# Reading a nanobody interface on a bacterial nucleotidyltransferase domain

Target, a nucleotidyltransferase domain-containing protein from Bacteria: MNSWMQRLVDGARKILPEGYGLYLFGSRAAGGGADSDYDLGVDGPVPLPAGVMTRLEEMGDALPTLAKLDWVDLRRVQAGFREACLRGAVRLG

Starting binder, a nanobody (VHH) of 115 residues: QVQLQESGGGLVQPGGSLRLSCAASGSTGRIKFMGWYRQPPGKQREWVATISRHDVTYYADSVKGRFAISRDNAKNTVYLQMNDLKPEDTAVYYCNALNSNGDSWGQGTQVTVSS

## The site and the starting contacts

Both chains are numbered sequentially from their first residue, so the nanobody numbers follow no antibody scheme. The structures and the binding outcomes described here are all computed; none was measured in an experiment.

The target surface combined two kinds of chemistry. Asp37, Asp39, Asp70 and Glu57 supplied negative charge, while Phe25, Val72 and Phe81 offered greasy patches between and beside them. Enzymes of this family typically use acidic residues to hold the metal ions needed for nucleotide transfer.

The starting nanobody met the acids with Lys32 in CDR1, which formed a salt bridge with target Glu57, and with Arg53 in CDR2, which paired with Asp37 and Asp70. His54 hydrogen-bonded to Asp37, and Ser100 in CDR3 to Glu57. Phe33 in CDR1 lay against Phe25, Val72 and Phe81. Framework Trp47 covered Gly80, Phe81 and Ala84, and Val56 and Tyr58 in CDR2 lined the edge near Gly26 and Ser27.

## CDR3 and CDR1 beside Glu57 and Asp70

The first round tested Ser100→Gly in CDR3. Its effect on target engagement was predicted to be comparable to the starting design, which therefore stayed the current lead. Ser100 had hydrogen-bonded to target Glu57, and glycine, having no side chain, made no steady contact. Elsewhere, binder Trp105 gained packing on Gln78, while Val56 lost Ser27 and Tyr58 lost its hydrogen bond to the Gly26 backbone. One plausible reading is that the Ser100 hydrogen bond contributed little on its own.

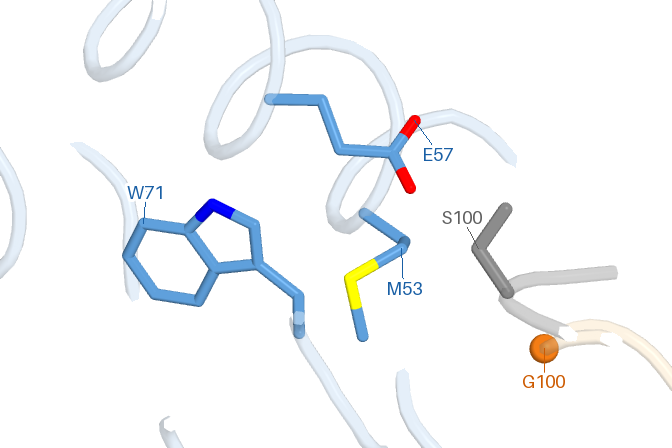
Close-up of Ser100→Gly, with the old side chain in gray, the new residue in orange and target residues Met53, Glu57 and Trp71 in blue. In every panel, a dashed line is a polar contact in that particular model; the discussion ignores those that don't recur across predictions.

The next round placed Lys32→Leu in CDR1. Against the target, the substitution was predicted to have no appreciable effect, and it was not carried forward. Lys32 had bridged to Glu57, packed on Asp70 and hydrogen-bonded to the backbone of Trp71; Leu32 kept only the packing on Asp70. The lysine's polar contacts were probably worth little net binding, since losing them all cost nothing noticeable.

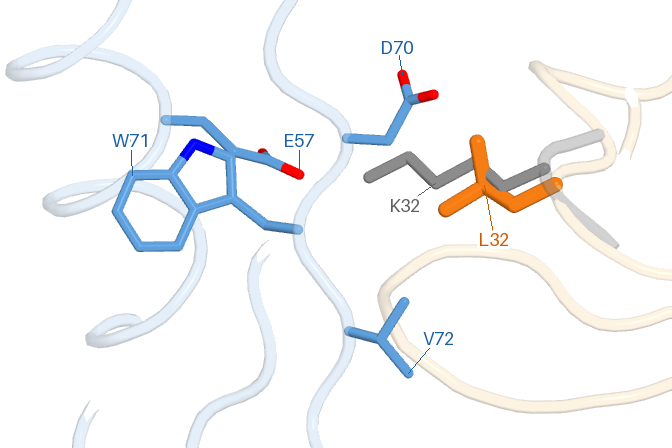
Close-up of Lys32→Leu beside target residues Glu57, Asp70, Trp71 and Val72.

## The CDR2 edge and the greasy patch

Phe33→Leu, His54→Tyr and Val56→Leu were examined together. Predicted binding was greatly diminished, so the current lead was unchanged. Phe33 had covered Phe25, Val72 and Phe81, His54 had hydrogen-bonded to Asp37, and Val56 had touched Gly26 and Ser27. The variant's placement was too uncertain for its new contacts to be read. Replacing a broad aromatic ring with leucine may have weakened the greasy contact, but the three changes cannot be separated.

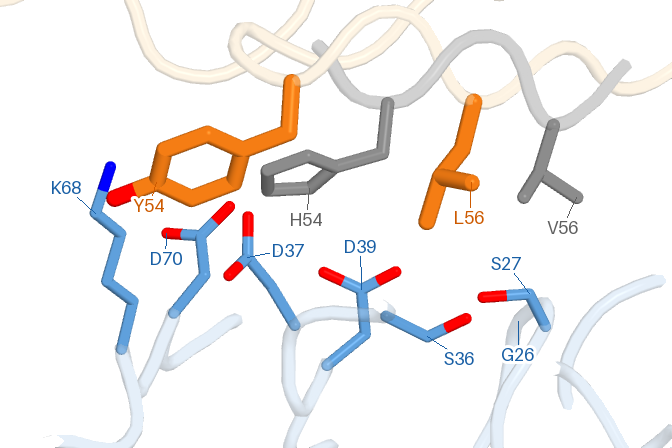
Close-up of His54→Tyr and Val56→Leu with target residues Gly26, Ser27, Ser36, Asp37, Asp39, Lys68 and Asp70.

Leu98→Ala, in CDR3, then went in alone. The outcome was a predicted destabilization of the complex, plain rather than extreme, and leucine was retained. Leu98 had made only marginal contact with target Val72 and Val77, and the alanine model was not settled enough to show what replaced it. The likeliest reason is lost greasy bulk, although such slight starting contacts do not fully account for the drop.

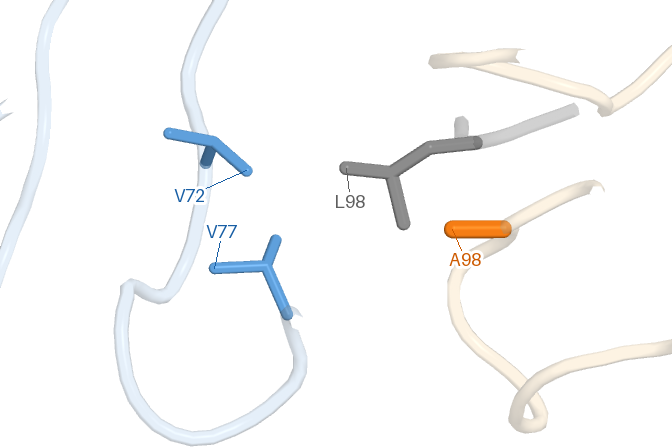
Close-up of Leu98→Ala near target residues Val72 and Val77.

Val56→Phe, Tyr58→Asn and Ser100→Asn were evaluated as a set, and the computed call was strongly unfavorable. The current lead held. Tyr58 had packed on Phe81 and hydrogen-bonded to the Gly26 backbone, Val56 had lain on Gly26 and Ser27, and Ser100 had reached Glu57. No dependable contacts could be assigned to the replacements. Asparagine at 58 offers no aromatic surface for Phe81, a possible contributor that this trio does not isolate.

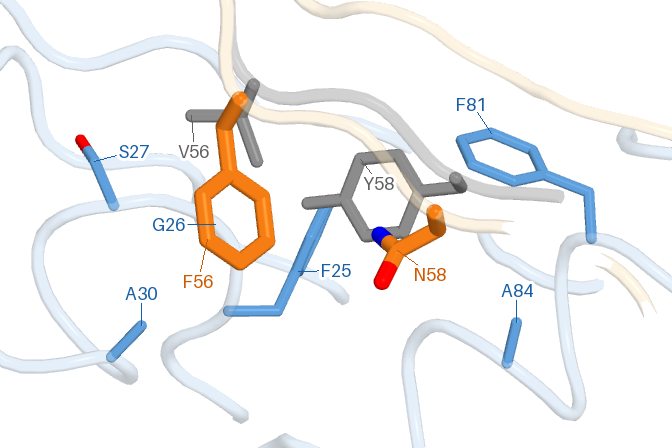
Close-up of Val56→Phe and Tyr58→Asn with target residues Phe25, Gly26, Ser27, Ala30, Phe81 and Ala84.

A related set followed: Val56→Leu, Tyr58→Asn and Ser100→Tyr. Bearing these substitutions, the binder was predicted to bind the target far less strongly, and none was kept. The same three starting contacts were at stake, and again the modelled pose was too unsure to interpret. The loss of the aromatic ring at 58 recurred here and may again have mattered, but the companions at 56 and 100 had changed too.

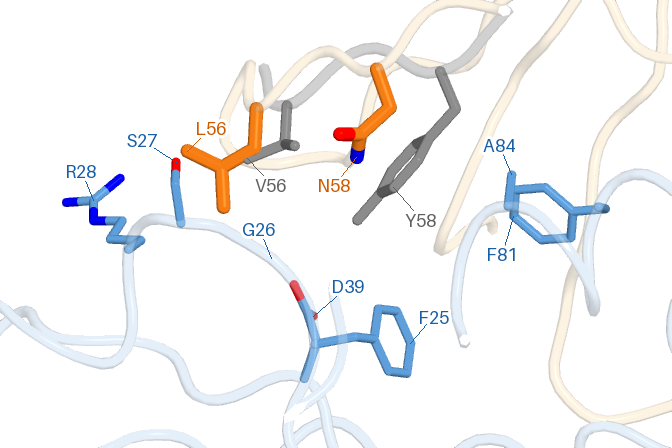
Close-up of Tyr58→Asn and Val56→Leu with target residues Phe25, Gly26, Ser27, Arg28, Asp39, Phe81 and Ala84.

Next came Lys32→Thr, Phe33→Arg, Val56→Pro and Leu98→Tyr. Target engagement was predicted to be sharply reduced relative to the current lead, which was left as it was. The group gave up the Lys32 salt bridge, the Phe33 packing on Phe25, Val72 and Phe81, and the smaller contacts of Val56 and Leu98. Its new arrangement could not be read with confidence. Arginine at 33 would put charge where a ring had met greasy residues, a plausible but unisolated part of the loss.

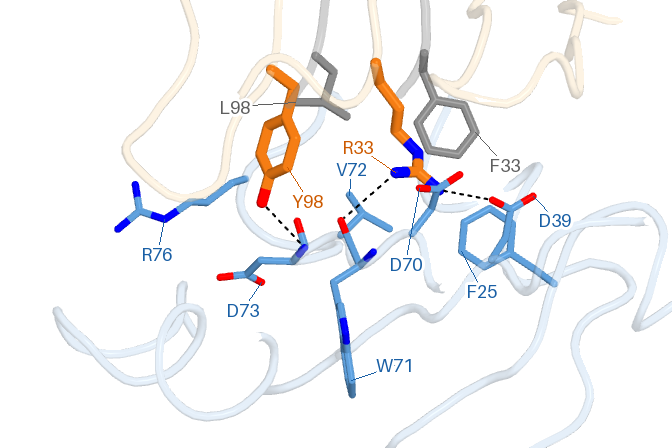
Close-up of Phe33→Arg and Leu98→Tyr with target residues Phe25, Asp39, Asp70, Trp71, Val72, Asp73 and Arg76.

The following round combined Lys32→Arg, Arg53→Gly, His54→Leu and Ser100→Tyr. Against the target, the set was predicted to be unfavorable, and it was set aside. Arg53 had formed salt bridges with Asp37 and Asp70, and His54 had hydrogen-bonded to Asp37. Glycine and leucine cannot supply that charge or polarity, which may explain part of the drop. The model gave no reliable new contacts, and arginine at 32 could not be judged separately.

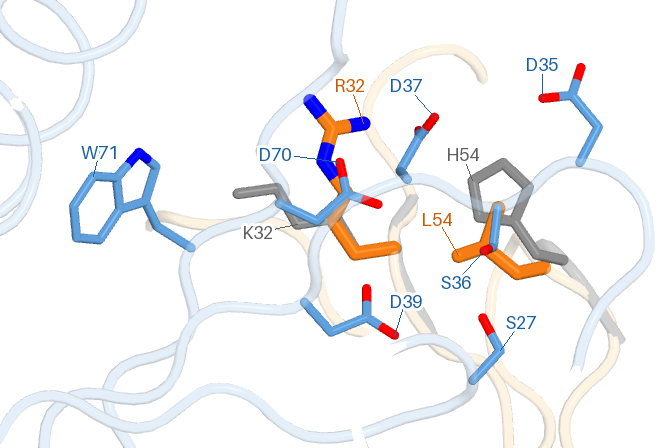
Close-up of His54→Leu and Lys32→Arg, laid onto the earlier design's pose, with target residues Ser27, Asp35, Ser36, Asp37, Asp39, Asp70 and Trp71.

## CDR3 beside Met53 and Glu57

Here Asn101→His was examined alone in CDR3. Predicted binding was enhanced by it, and the substitution was carried forward as part of a new current lead. Asn101 had made no steady contact with the target. His101 packed on Met53 and Glu57 and hydrogen-bonded to Glu57. Ser100 also gained packing on Met53, while Lys32 exchanged its hydrogen bond to the Trp71 backbone for a salt bridge with Asp70. The gain probably came from a side chain that could offer both a flat ring and a polar contact.

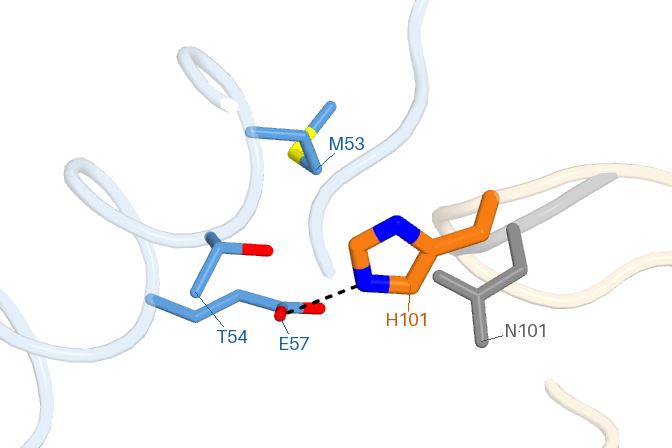
Close-up of Asn101→His with target residues Met53, Thr54 and Glu57.

With His101 in place, Ser52→Asp was tried in CDR2. The outcome was a predicted destabilization of the complex, so serine stayed. Ser52 had made only slight contact with target Asp39, whereas Asp52 placed a second negative charge close to it. Repulsion between the like charges is the simplest explanation.

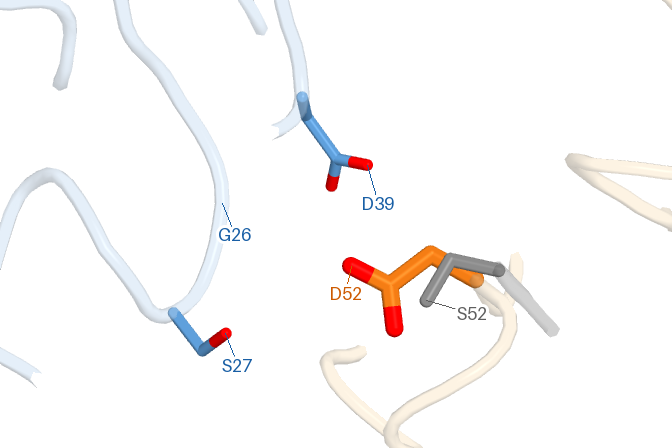
Close-up of Ser52→Asp with target residues Gly26, Ser27 and Asp39.

Thr50→Gly, Leu98→Tyr and His101→Trp were then evaluated together, and the computed call was strongly unfavorable. All three were dropped. Thr50 had packed on Phe81, Leu98 on Val77, and His101 on Met53 and Glu57, with a hydrogen bond to the latter. The variant's pose was too uncertain to show what the new residues did. Tryptophan's greater bulk may have suited the His101 site poorly, though the other changes could equally have contributed.

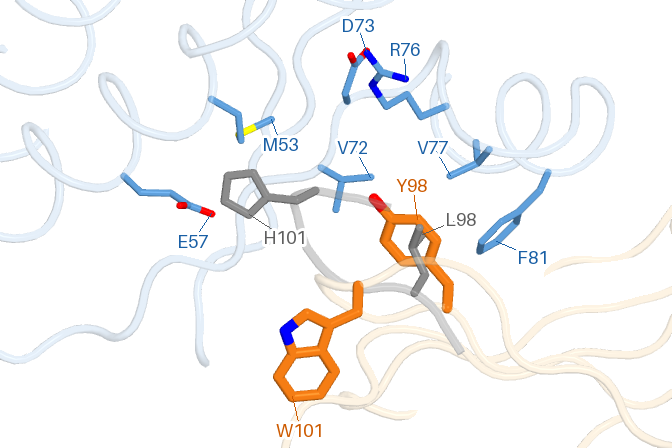
Close-up of Leu98→Tyr and His101→Trp with target residues Met53, Glu57, Val72, Asp73, Arg76, Val77 and Phe81.

The next set was Ser52→Arg, Leu98→Phe and Ser100→Asp. Bearing it, the binder was predicted to bind far less strongly, and the lead did not move. Arg52 formed salt bridges with Asp39 and Asp70 and packed on Phe25. Phe98, however, packed on Arg76 instead of Val77, and Asp100 sat close to Glu57, where Ser100 had hydrogen-bonded. Phe33 gained Val77 but lost Phe25, and Lys32 lost its salt bridge with Asp70. The like charges at Asp100 and Glu57 offer one likely reason that the new salt bridges did not rescue the set.

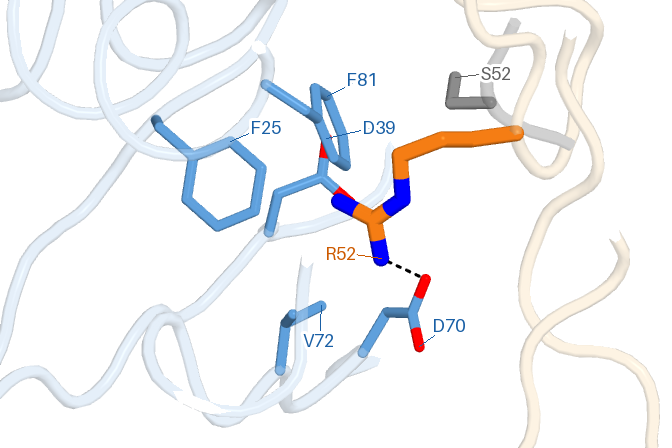
Close-up of Ser52→Arg with target residues Phe25, Asp39, Asp70, Val72 and Phe81.

## CDR1 and CDR2 across Phe25, Asp39 and Phe81

Lys32→Ala, Phe33→Tyr and Tyr58→Trp came next. Target engagement was predicted to be greatly improved relative to the current lead, and all three were carried forward alongside His101. Ala32 kept contact with Asp70 but gave up the lysine's salt bridge. Tyr33 still packed on Phe25 and Asp39, added Asp70 and a hydrogen bond to Asp39, and let go of Val72 and Phe81. Trp58 covered Phe25, Gly26, Phe81 and Ala84, more than Tyr58 had. The added aromatic surface and polar contact plausibly outweighed the lost salt bridge, but the trio was not taken apart.

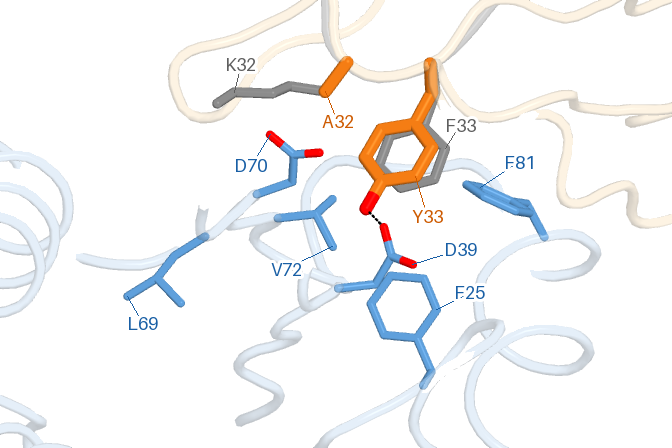
Close-up of Phe33→Tyr and Lys32→Ala with target residues Phe25, Asp39, Leu69, Asp70, Val72 and Phe81.

Leu98→Glu was tested alone on this new lead. Against the target, it was predicted to be unfavorable, and leucine remained. Glu98 formed a salt bridge with Arg76, and the backbone of Ser100 gained a hydrogen bond to the same residue. In exchange, the packing of Leu98 on Val77 disappeared, as did that of Trp58 on Gly26. A charged side chain was probably a poor substitute for a greasy one beside Val77, even with a partner nearby.

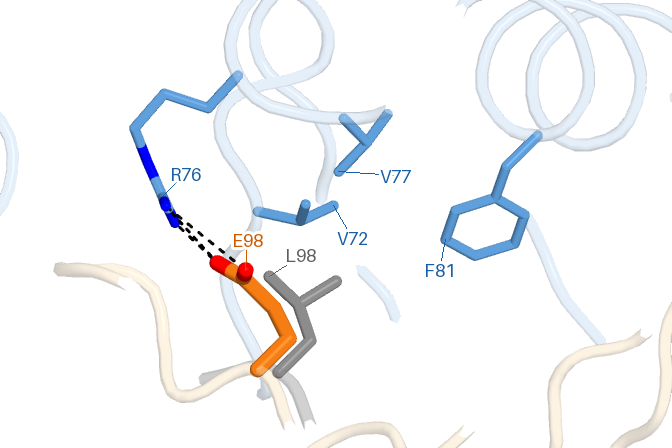
Close-up of Leu98→Glu with target residues Val72, Arg76, Val77 and Phe81.

Here Tyr33→His, His101→Tyr and Asp103→Trp were examined together. Predicted binding was greatly diminished, and the lead stood. His33 kept the hydrogen bond to Asp39 but packed only on Phe25. Tyr101 kept its hydrogen bond to Glu57 and lost Met53. Trp103 packed on Arg76 and Val77 and hydrogen-bonded to the Arg76 backbone, while Arg53 gained a salt bridge with Asp37 and Leu98 gained Val72. The reduced packing at 33 and 101 may have contributed, but with so many contacts gained, the size of the fall is not fully explained.

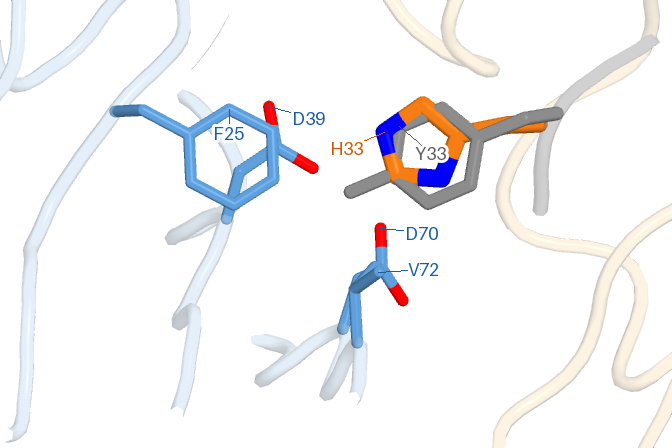
Close-up of Tyr33→His with target residues Phe25, Asp39, Asp70 and Val72.

The next combination was Ala32→Ile, Val56→Ile, Asn99→Arg and Ser100→Thr. The outcome was a strong predicted destabilization of the complex, and nothing was kept. Ile32 still packed on Asp70 and Ile56 on Ser27, while Arg99 made no steady contact. Thr100 stayed against Met53 but lost both Trp71 and the hydrogen bond to Glu57. Tyr33 exchanged packing on Asp39 for Phe81, and His101 lost Thr54. These modest shifts do not clearly explain so large a loss.

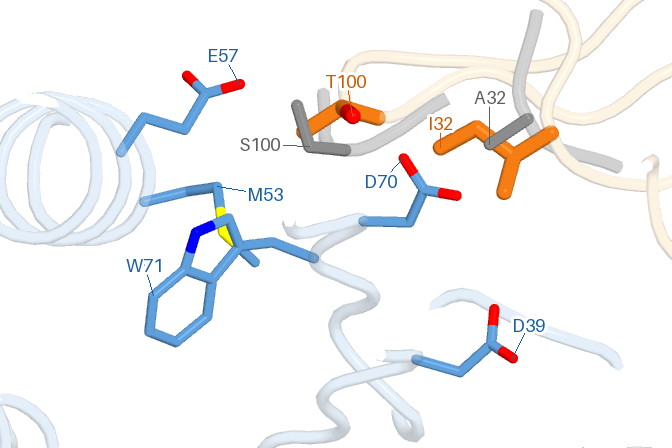
Close-up of Ser100→Thr and Ala32→Ile with target residues Asp39, Met53, Glu57, Asp70 and Trp71.

Met34→Arg, Ser52→Asn, Val56→Thr and Asp103→Gln were evaluated as a group, and the computed call was favorable. All four entered the current lead. Asn52 hydrogen-bonded to Asp39, where Ser52 had made no steady contact, and Gln103 hydrogen-bonded to the Arg76 backbone. Thr56 only grazed Gly26 and Ser27, and Arg34, like Met34, did not touch the target steadily. Arg53 regained its salt bridge with Asp37, and His54 added Ser36. The new polar contacts probably helped, though no single substitution can claim the gain.

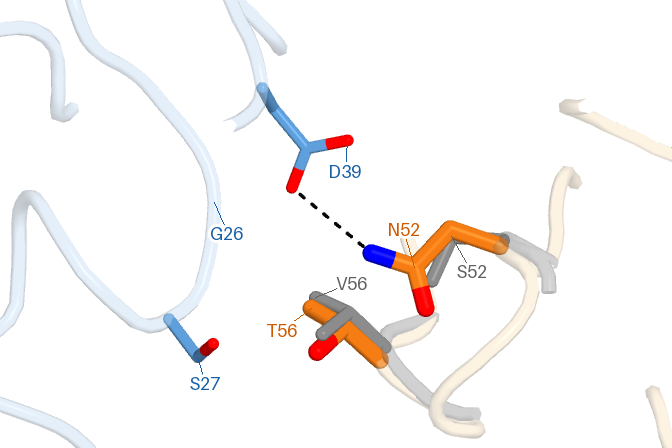
Close-up of Val56→Thr and Ser52→Asn with target residues Gly26, Ser27 and Asp39.

## The assembled interface

That lead was the best design of the run, predicted to bind far more strongly than the starting nanobody. It carried Ala32, Tyr33, Arg34, Asn52, Thr56, Trp58, His101 and Gln103.

Final binder: QVQLQESGGGLVQPGGSLRLSCAASGSTGRIAYRGWYRQPPGKQREWVATINRHDTTWYADSVKGRFAISRDNAKNTVYLQMNDLKPEDTAVYYCNALNSHGQSWGQGTQVTVSS

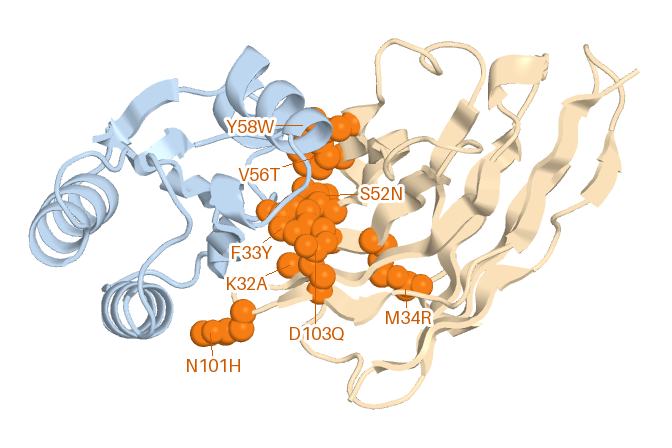
The whole final complex, with the target in pale blue, the binder in pale orange and the side chains that differ from the start as orange spheres.

## What this target wants from a binder

The predictions favor aromatic side chains around Phe25 and Phe81, with polar groups reaching the neighboring acids. Tyr33 and Trp58 fit that description, and framework Trp47 adds to the greasy contact. Leucine, arginine and histidine at 33, and asparagine at 58, appeared only in losing combinations, so they are doubtful rather than excluded.

Along Asp37, Asp39 and Asp70, the predictions favor Arg53, His54 and a neutral polar Asn52. Aspartate at 52 was unfavorable by itself, the clearest warning against adding negative charge here. Positive charge is no guarantee either: arginine at 52 made salt bridges within a losing set, and Lys32 could become leucine without a noticeable cost. Ala32 worked within a successful group.

In CDR3, His101 has the strongest support, because it helped alone by engaging Met53 and Glu57. Leu98 also deserves to be kept: alanine and glutamate each hurt on their own, which points to a need for greasy bulk near Val77. Ser100 contacts Glu57 in the final model, yet glycine was tolerated there before His101 arrived; aspartate is best avoided on charge grounds, though it was tested only in company. Gln103 is promising for its contact with the Arg76 backbone, but its own contribution remains untested.